# An antibody interface on a DUF6953 family protein

A small helical surface that mixes exposed nonpolar side chains with carboxylates poses a chemical problem: a binder must cover the greasy groups without stranding the charges away from water. The target here, a DUF6953 family protein from Enterobacterales (possibly one domain of it), presents such a surface next to its N-terminus. The binder is an antibody Fv. All structures and binding effects described here are computed, not measured.

Target sequence: MPTIDDVAEWMKSELDKSNRLYQETTVYKIKPLFGEVFVYTNANGNFSIDKKVLNKFKKLTGDYVIWE

Starting Fv: VH: EVQLVESGGGLVQPGGSLRLSCAASGFTFSKYPMHWVRQAPGKGLEWVAYINPKDGITYYADSVKGRFTISADTSKNTAYLQMNSLRAEDTAVYYCARNNGDYDDSDSAMAYWGQGTLVTVSS VL: DIQMTQSPSSLSASVGDRVTITCRASQSVFKRLAWYQQKPGKAPKLLIYSVSSLQSGVPSRFSGSRSGTDFTLTISSLQPEDFATYYCQQMFAASITFGQGTKVEIK

The predicted pose of the binder on its target:
Amino acid sequence: MPTIDDVAEWMKSELDKSNRLYQETTVYKIKPLFGEVFVYTNANGNFSIDKKVLNKFKKLTGDYVIWE
Amino acid sequence: EVQLVESGGGLVQPGGSLRLSCAASGFTFSKYPMHWVRQAPGKGLEWVAYINPKDGITYYADSVKGRFTISADTSKNTAYLQMNSLRAEDTAVYYCARNNGDYDDSDSAMAYWGQGTLVTVSS
Amino acid sequence: DIQMTQSPSSLSASVGDRVTITCRASQSVFKRLAWYQQKPGKAPKLLIYSVSSLQSGVPSRFSGSRSGTDFTLTISSLQPEDFATYYCQQMFAASITFGQGTKVEIK
């Protein structure tokens, strides 16, 4: 079953392909591929990626992360 | 010794319901996720459902979402598959399976299988 | 869903032959791939998990490898007990999928 590590590794793979990730686009790919447990509704009513996933992704990519 | 024993299969009409059971022994039930996998006569393997008994997280194949519910009773070391709104294409041998690693081992795969229980959905 | 496409669907081989079965994933599944053997009337048996890790009790003539999204199960010298159907399986996505199977028959 998908883990925090799996989703983060997948995100790194997607970043390597496109050199950019946008949270809106990425969230809509995460939900069907890995399930709703990795997505939440933030205070503004928008879907966001689970914080544990983002933290792991930051570790995999170092300090260089571009979101939006 | 790890053992999984399925039961509850049988003949049912389309639109009917059945509940399958998977009695588990020889391991700490709450440490291991459980799967249901089915095989239609003469066909390949199709994964159906997953449950992690520790946190209750479940996943389903698209073909059964909304009709099937996987559950676990840790006090009885038993997993269940409630099958509602059965269709002819649900006819299969149903296996329960456990990974060779616990819920923390993401590299593990289905190492332990029951003998299967036959579900036939026919008019 | 991630589709797993096995090749070939069936093959005929003799005892002692080297047999190779291929499984292609429709997208990366990283190392979350397993191989199973199934004989008629029996439950599947796990052979290999995590691409190349041999399950306990499985003979060393079975091996697995990966090149990108292509995965290979190899039987170095086919034995009489190896005539069976083989399935690959990904467990990377939430929806687990199996390949359609490869039947290995006696020539």

Numbering is sequential along each chain. H: and L: mark the binder's heavy and light chains, and residues without a prefix belong to the target. Each design is compared with the parent, the best design up to that point.

## The Met1 and Trp10 contacts

In the starting model, H:Trp47, H:Tyr50, H:Tyr59 and L:Ile96 surround Met1. L:Phe30 and L:Phe92 meet Trp10, L:Arg32 forms a salt bridge with Asp6, and L:Ala94 makes a backbone hydrogen bond with Leu33.

The first design has isoleucine in place of L:Phe30 and methionine in place of L:Ile96, and the result is a predicted loss of binding relative to the parent. The CDR-L1 phenylalanine lies against Glu9 and Trp10, while the CDR-L3 isoleucine touches Met1. No reliable pose emerges, but a branched side chain may cover tryptophan less well than a flat ring.

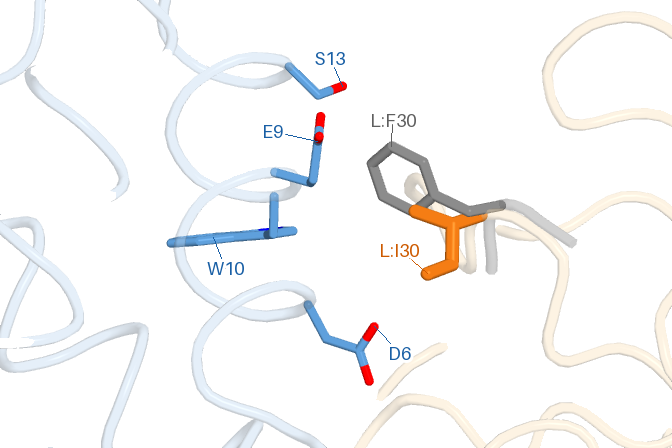
Isoleucine (orange) in place of L:Phe30 (gray), with target residues Asp6, Glu9, Trp10 and Ser13 in blue. The close-ups each come from a single predicted structure, whose polar contacts are dashed; a bond that most other predictions lack is treated as absent in the text.

The design with proline in place of H:Tyr59 and leucine in place of L:Phe92 is predicted to bind worse. The CDR-H2 tyrosine contacts Met1 and hydrogen-bonds to the Phe34 backbone, and the CDR-L3 phenylalanine rests on Asp6, Trp10 and Phe34. The new pose is uncertain, and losing either ring could be responsible.

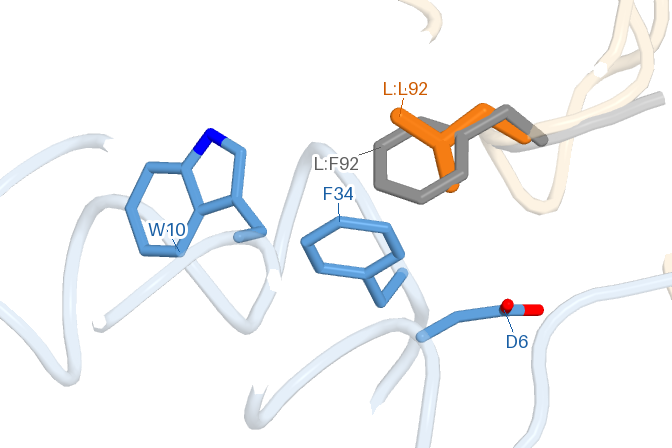
Leucine in place of L:Phe92, near Asp6, Trp10 and Phe34.

With tyrosine in place of H:Ile57, asparagine in place of H:Ser108 and leucine in place of L:Ile96, modelled affinity falls. Of the original residues, only L:Ile96 has a steady contact, with Met1. The design cannot be placed confidently, so contacts leave the loss unexplained.

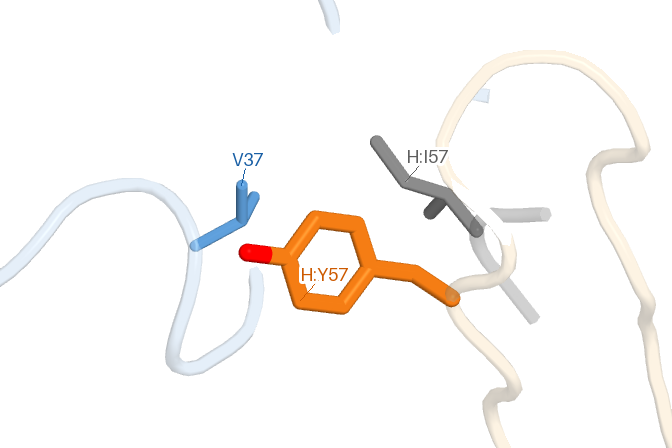
Tyrosine in place of H:Ile57, near Val37.

As a result of glycine in place of H:Tyr59 and valine in place of L:Phe30, predicted affinity decreases. Although no dependable pose is available, the smaller residues probably leave Met1 and Trp10 less covered.

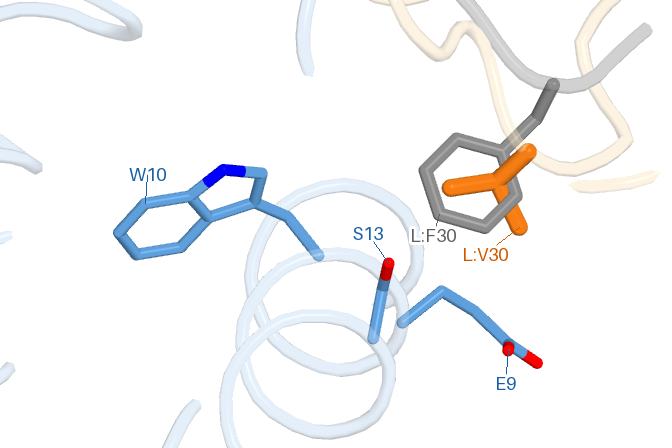
Valine in place of L:Phe30, near Glu9, Trp10 and Ser13.

Given valine in place of H:Tyr50 and leucine in place of L:Met91, the binder is expected to hold the target much more tightly. The CDR-H2 valine keeps the contact with Met1, while the CDR-L3 leucine gives up the methionine's marginal one. Met1 leaves H:Trp47 and L:Ile96 and gains H:Pro33, H:Asn52 and H:Ile57, and L:Phe92 loses Asp6. This repacking may underlie the gain, though neither change is isolated. The design becomes the parent.

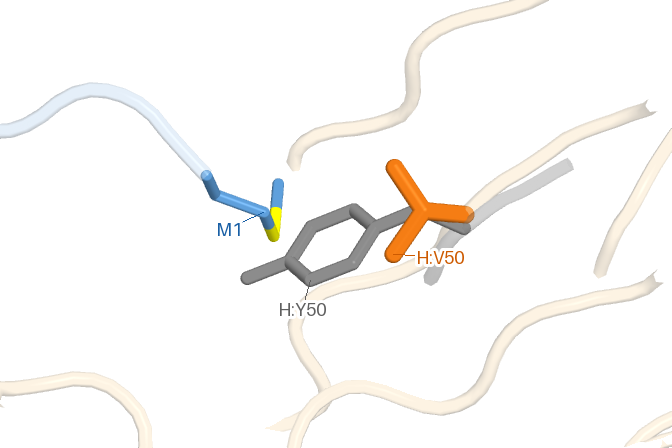
Valine in place of H:Tyr50, beside Met1.

## CDR-H2, CDR-H3 and the Val37 face

Binding is next examined with alanine in place of H:Tyr59, leucine in place of H:Tyr103 and glutamine in place of L:Phe30, and the predicted result is a large loss. In the parent, H:Tyr59 spans Met1, Pro2 and Phe34, L:Phe30 covers Trp10 and Ser13, and H:Tyr103 in CDR-H3 only grazes Thr3. The pose is unresolved, but removing the two well-packed rings is a plausible cause.

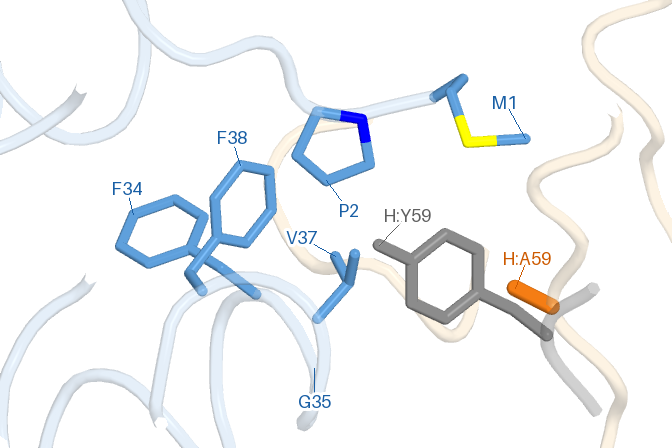
Alanine in place of H:Tyr59, near Met1, Pro2, Phe34 and Val37.

The design with tyrosine in place of H:Ile57, glutamate in place of H:Asp104 and asparagine in place of H:Ser108 binds better in the prediction. H:Tyr57 retains the contacts with Met1 and Val37. H:Glu104, a methylene longer than aspartate, reaches Lys52 in a new salt bridge, and H:Asn108 packs against Met1 and hydrogen-bonds to its backbone, where serine had no steady contact.

The pose shifts, taking H:Val50, H:Asn52 and H:Tyr59 off Met1 and bringing H:Tyr103 onto Met1 and Val37, with a backbone hydrogen bond to Ile4. The same changes at H:57 and H:108 appear in the third design, so their value may depend on the accompanying residues. This design is the new parent.

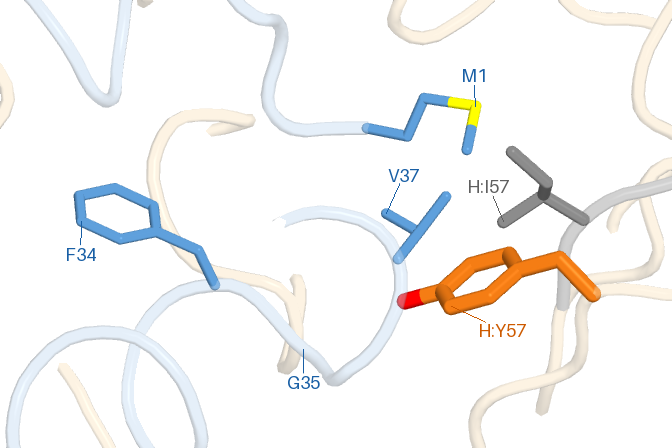
Tyrosine in place of H:Ile57, near Met1, Phe34, Gly35 and Val37.

When the binder takes arginine in place of H:Tyr57, leucine in place of H:Tyr103 and phenylalanine in place of H:Glu104, its predicted affinity falls steeply. Arginine keeps Met1 and Val37 and adds a hydrogen bond to the Pro2 backbone. Leucine, however, loses the tyrosine's hold on Ile4, Val37 and Phe38, and phenylalanine cannot pair with Lys52. In the shifted pose, H:Asn108 and L:Arg32 also release the Met1 backbone. Renewed CDR-H2 packing around Met1 apparently cannot compensate.

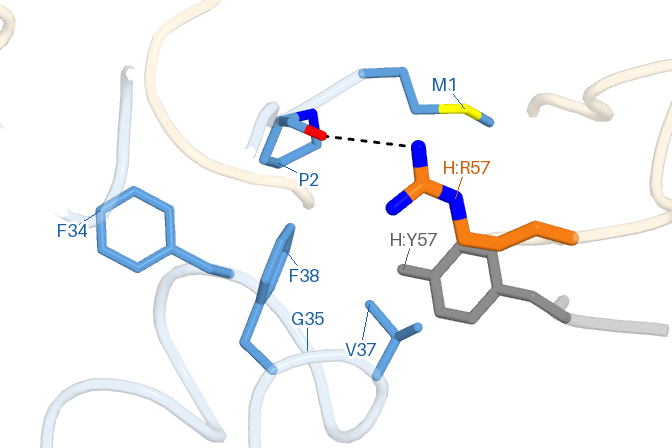
Arginine in place of H:Tyr57, near Met1, Pro2, Phe34 and Val37.

With methionine in place of H:Tyr57, phenylalanine in place of H:Tyr103 and alanine in place of L:Phe92, computed affinity decreases sharply. No trustworthy pose is found. Phenylalanine preserves the ring at H:103, whereas alanine removes the one that meets Trp10 and Phe34, so the loss need not stem from the missing hydroxyl.

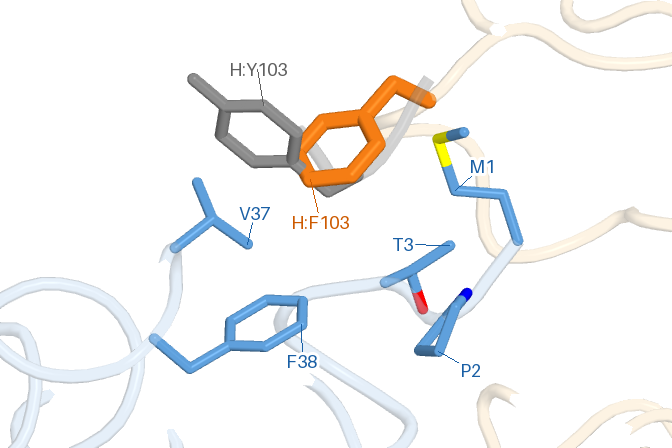
Phenylalanine in place of H:Tyr103, near Met1, Val37 and Phe38.

## The loops around Met1 and Thr3

Following the introduction of arginine in place of H:Pro33 and lysine in place of H:Asp105, the binder is expected to bind far less tightly. The CDR-H1 proline contacts Met1, and the aspartate only brushes Thr3. The pose is uncertain, but a long, charged residue may fit poorly beside the nonpolar methionine side chain.

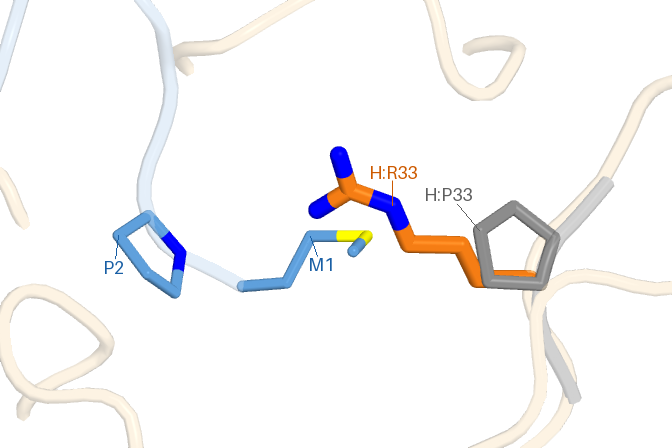
Arginine in place of H:Pro33, laid onto the parent's pose near Met1 and Pro2.

For lysine in place of H:Asp55, arginine in place of H:Tyr103 and asparagine in place of H:Asp105, the result is a large predicted loss of binding. The aspartates make only glancing contacts, with Val37 and Thr3 respectively. With no firm pose, one possible explanation is that arginine's charge suits Val37 and Phe38 poorly. Adding positive charge near an acidic target is evidently not enough.

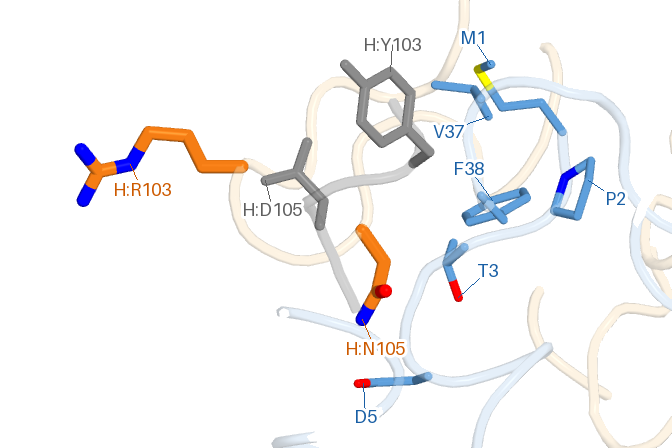
Arginine in place of H:Tyr103 and asparagine in place of H:Asp105, laid onto the parent's pose near Thr3, Asp5, Val37 and Phe38.

The design with tyrosine in place of H:Gly101 and glutamate in place of H:Asp107 is predicted to bind much worse. The original residues scarcely reach Met1 and Thr3, and the new pose is unreliable, so contacts do not explain the loss. Glycine may permit a CDR-H3 conformation that larger residues disfavor.

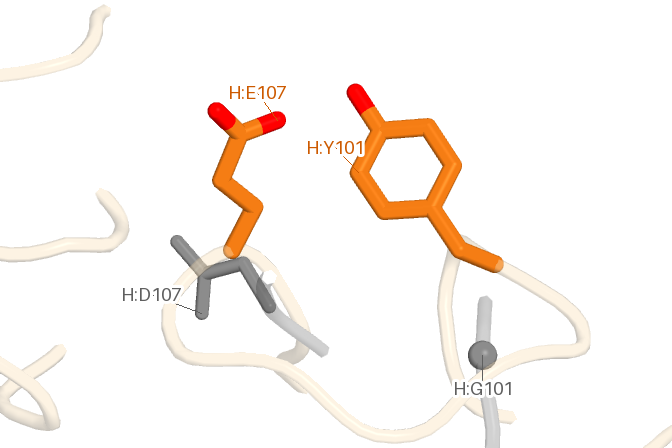
Tyrosine in place of H:Gly101 and glutamate in place of H:Asp107, laid onto the parent's pose, with no target residue close enough to draw.

Through asparagine in place of H:Asp102, histidine in place of H:Tyr103 and leucine in place of L:Phe92, modelled affinity falls substantially. The aspartate lies at the fringe of Met1 and Thr3, whereas both rings sit on nonpolar patches. No convincing pose results, but the more polar histidine and nonaromatic leucine may cover those patches less well.

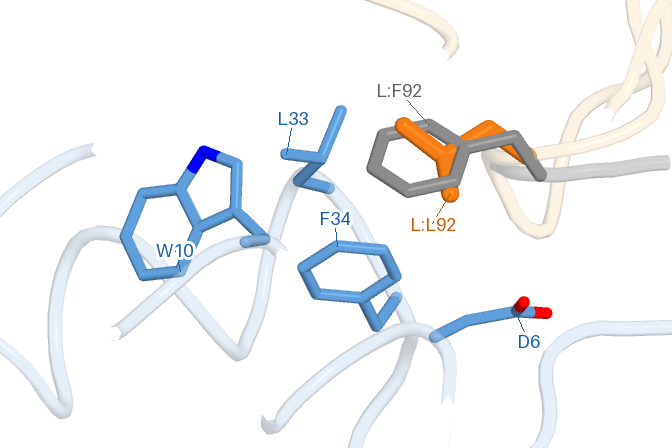
Leucine in place of L:Phe92, near Asp6, Trp10, Leu33 and Phe34.

As a result of asparagine in place of H:Gly101 and tryptophan in place of H:Tyr103, predicted affinity decreases greatly. The pose is again undetermined. Tryptophan may be too bulky for the tyrosine's place by Val37 and Phe38, or the loop may need its glycine.

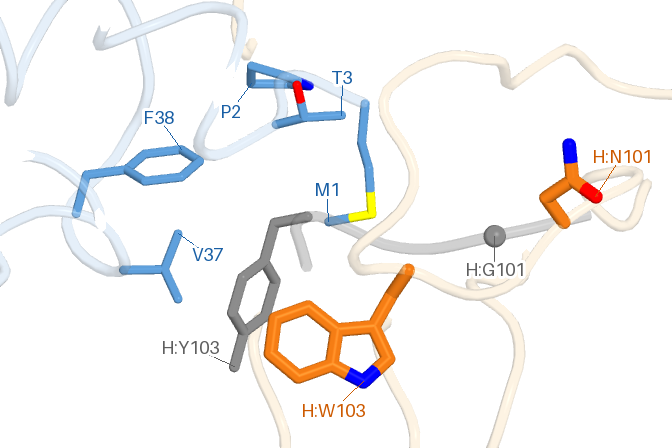
Tryptophan in place of H:Tyr103 and asparagine in place of H:Gly101, laid onto the parent's pose near Met1, Val37 and Phe38.

## Asp6 and the N-terminal pocket

With phenylalanine in place of H:Tyr59, arginine in place of H:Tyr103 and asparagine in place of L:Arg32, the binder should, by prediction, bind far less tightly. H:Tyr59 only skims Pro32 and Gly35 in this parent, but L:Arg32 in CDR-L1 engages both Asp6 and the Met1 backbone. The design has no clear pose. Neutral asparagine cannot form the salt bridge, which probably compounds the loss of the H:103 ring.

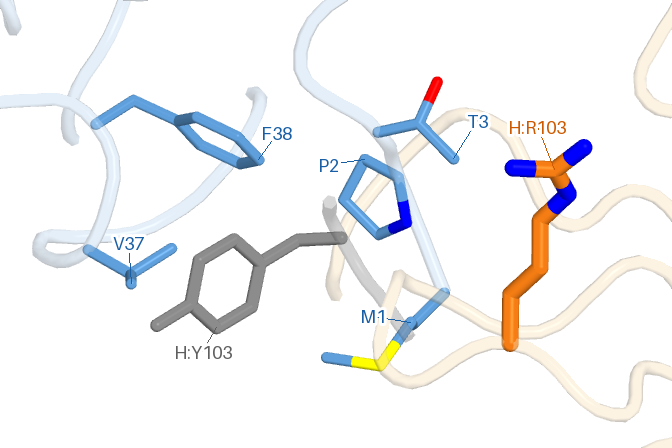
Arginine in place of H:Tyr103, laid onto the parent's pose near Met1, Val37 and Phe38.

Binding is examined with methionine in place of H:Tyr103, arginine in place of H:Ser106 and asparagine in place of L:Ile96, and the result is a large computed loss. Arginine turns a marginal CDR-H3 position into one that packs against Asp5 and forms salt bridges with Asp6 and Glu9. L:96 remains barely in touch with Met1. The pose shifts, however: methionine keeps only Met1, H:Glu104 loses Lys52, and H:Asn108 leaves Met1. The new ion pairs, and new CDR-H2 hydrogen bonds to the Pro32 and Phe34 backbone, seem not to repay these losses.

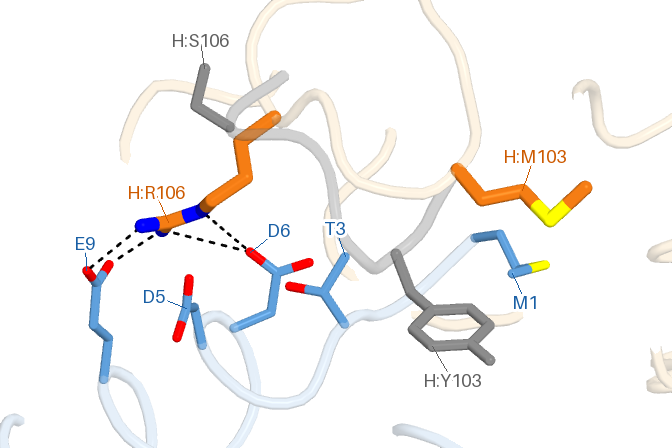
Methionine in place of H:Tyr103 and arginine in place of H:Ser106, with the parent laid onto the new pose near Met1, Asp5, Asp6 and Glu9.

The design with tyrosine in place of H:Val50, aspartate in place of H:Asn99 and leucine in place of L:Ile96 is predicted to bind better. The restored tyrosine and the leucine both pack against Met1, which their predecessors hardly reach in the parent. H:Asp99 in CDR-H3 stays marginal. H:His35 and H:Tyr59 join Met1 as H:Pro33, H:Tyr57 and H:Tyr103 leave it, and H:Tyr57 gains a hydrogen bond to the Glu36 backbone. A better fit around Met1 is a reasonable inference, though no single change can take the credit. All three are kept.

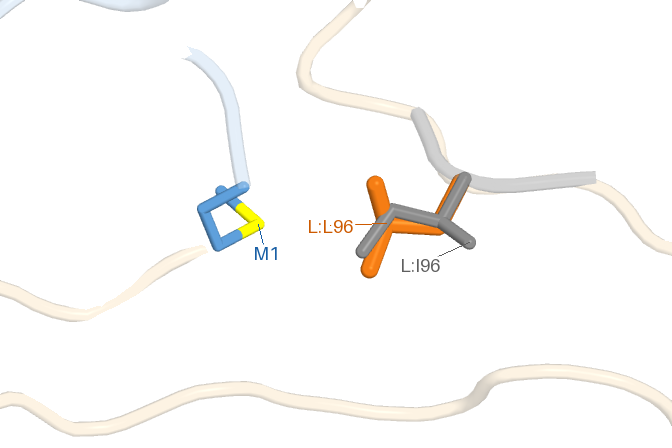
Leucine in place of L:Ile96, beside Met1.

## The complete interface

This last design is the best overall, with a confidently modelled interface and predicted binding far better than the start. It differs from the starting Fv by H:Tyr57, H:Asp99, H:Glu104, H:Asn108, L:Leu91 and L:Leu96.

Final Fv: VH: EVQLVESGGGLVQPGGSLRLSCAASGFTFSKYPMHWVRQAPGKGLEWVAYINPKDGYTYYADSVKGRFTISADTSKNTAYLQMNSLRAEDTAVYYCARDNGDYEDSDNAMAYWGQGTLVTVSS VL: DIQMTQSPSSLSASVGDRVTITCRASQSVFKRLAWYQQKPGKAPKLLIYSVSSLQSGVPSRFSGSRSGTDFTLTISSLQPEDFATYYCQQLFAASLTFGQGTKVEIK

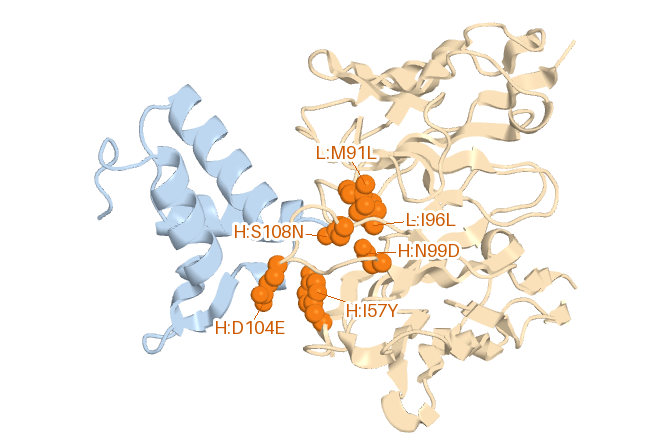
The final complex, with the target pale blue, the binder pale orange and side chains that differ from the start as orange spheres.

The predictions favor enclosing the Met1 side chain with rings and aliphatic groups (H:His35, H:Tyr50, H:Tyr59 and L:Leu96) while H:Asn108 and L:Arg32 hydrogen-bond to its backbone. The best residue at H:50 and L:96 appears to depend on the pose, since tyrosine and leucine there each figure in both gains and losses.

They also favor aromatic cover on the nonpolar patches: L:Phe30 and L:Phe92 at Trp10, and H:Tyr57 and H:Tyr103 at Val37, the latter also reaching Phe38. The backbones of H:Tyr103 and L:Ala94 pair with Ile4 and Leu33. Around these patches, the favored design matches polar partners, with L:Arg32 at Asp6, H:Glu104 at Lys52 and H:Ser106 at Asp5.

The changes to avoid, on these predictions, are replacing H:Tyr59, H:Tyr103, L:Phe30 or L:Phe92, enlarging H:Gly101, and adding positive charge at the expense of nonpolar packing. Because every design combines changes, these preferences are inferences from combinations rather than effects of single residues.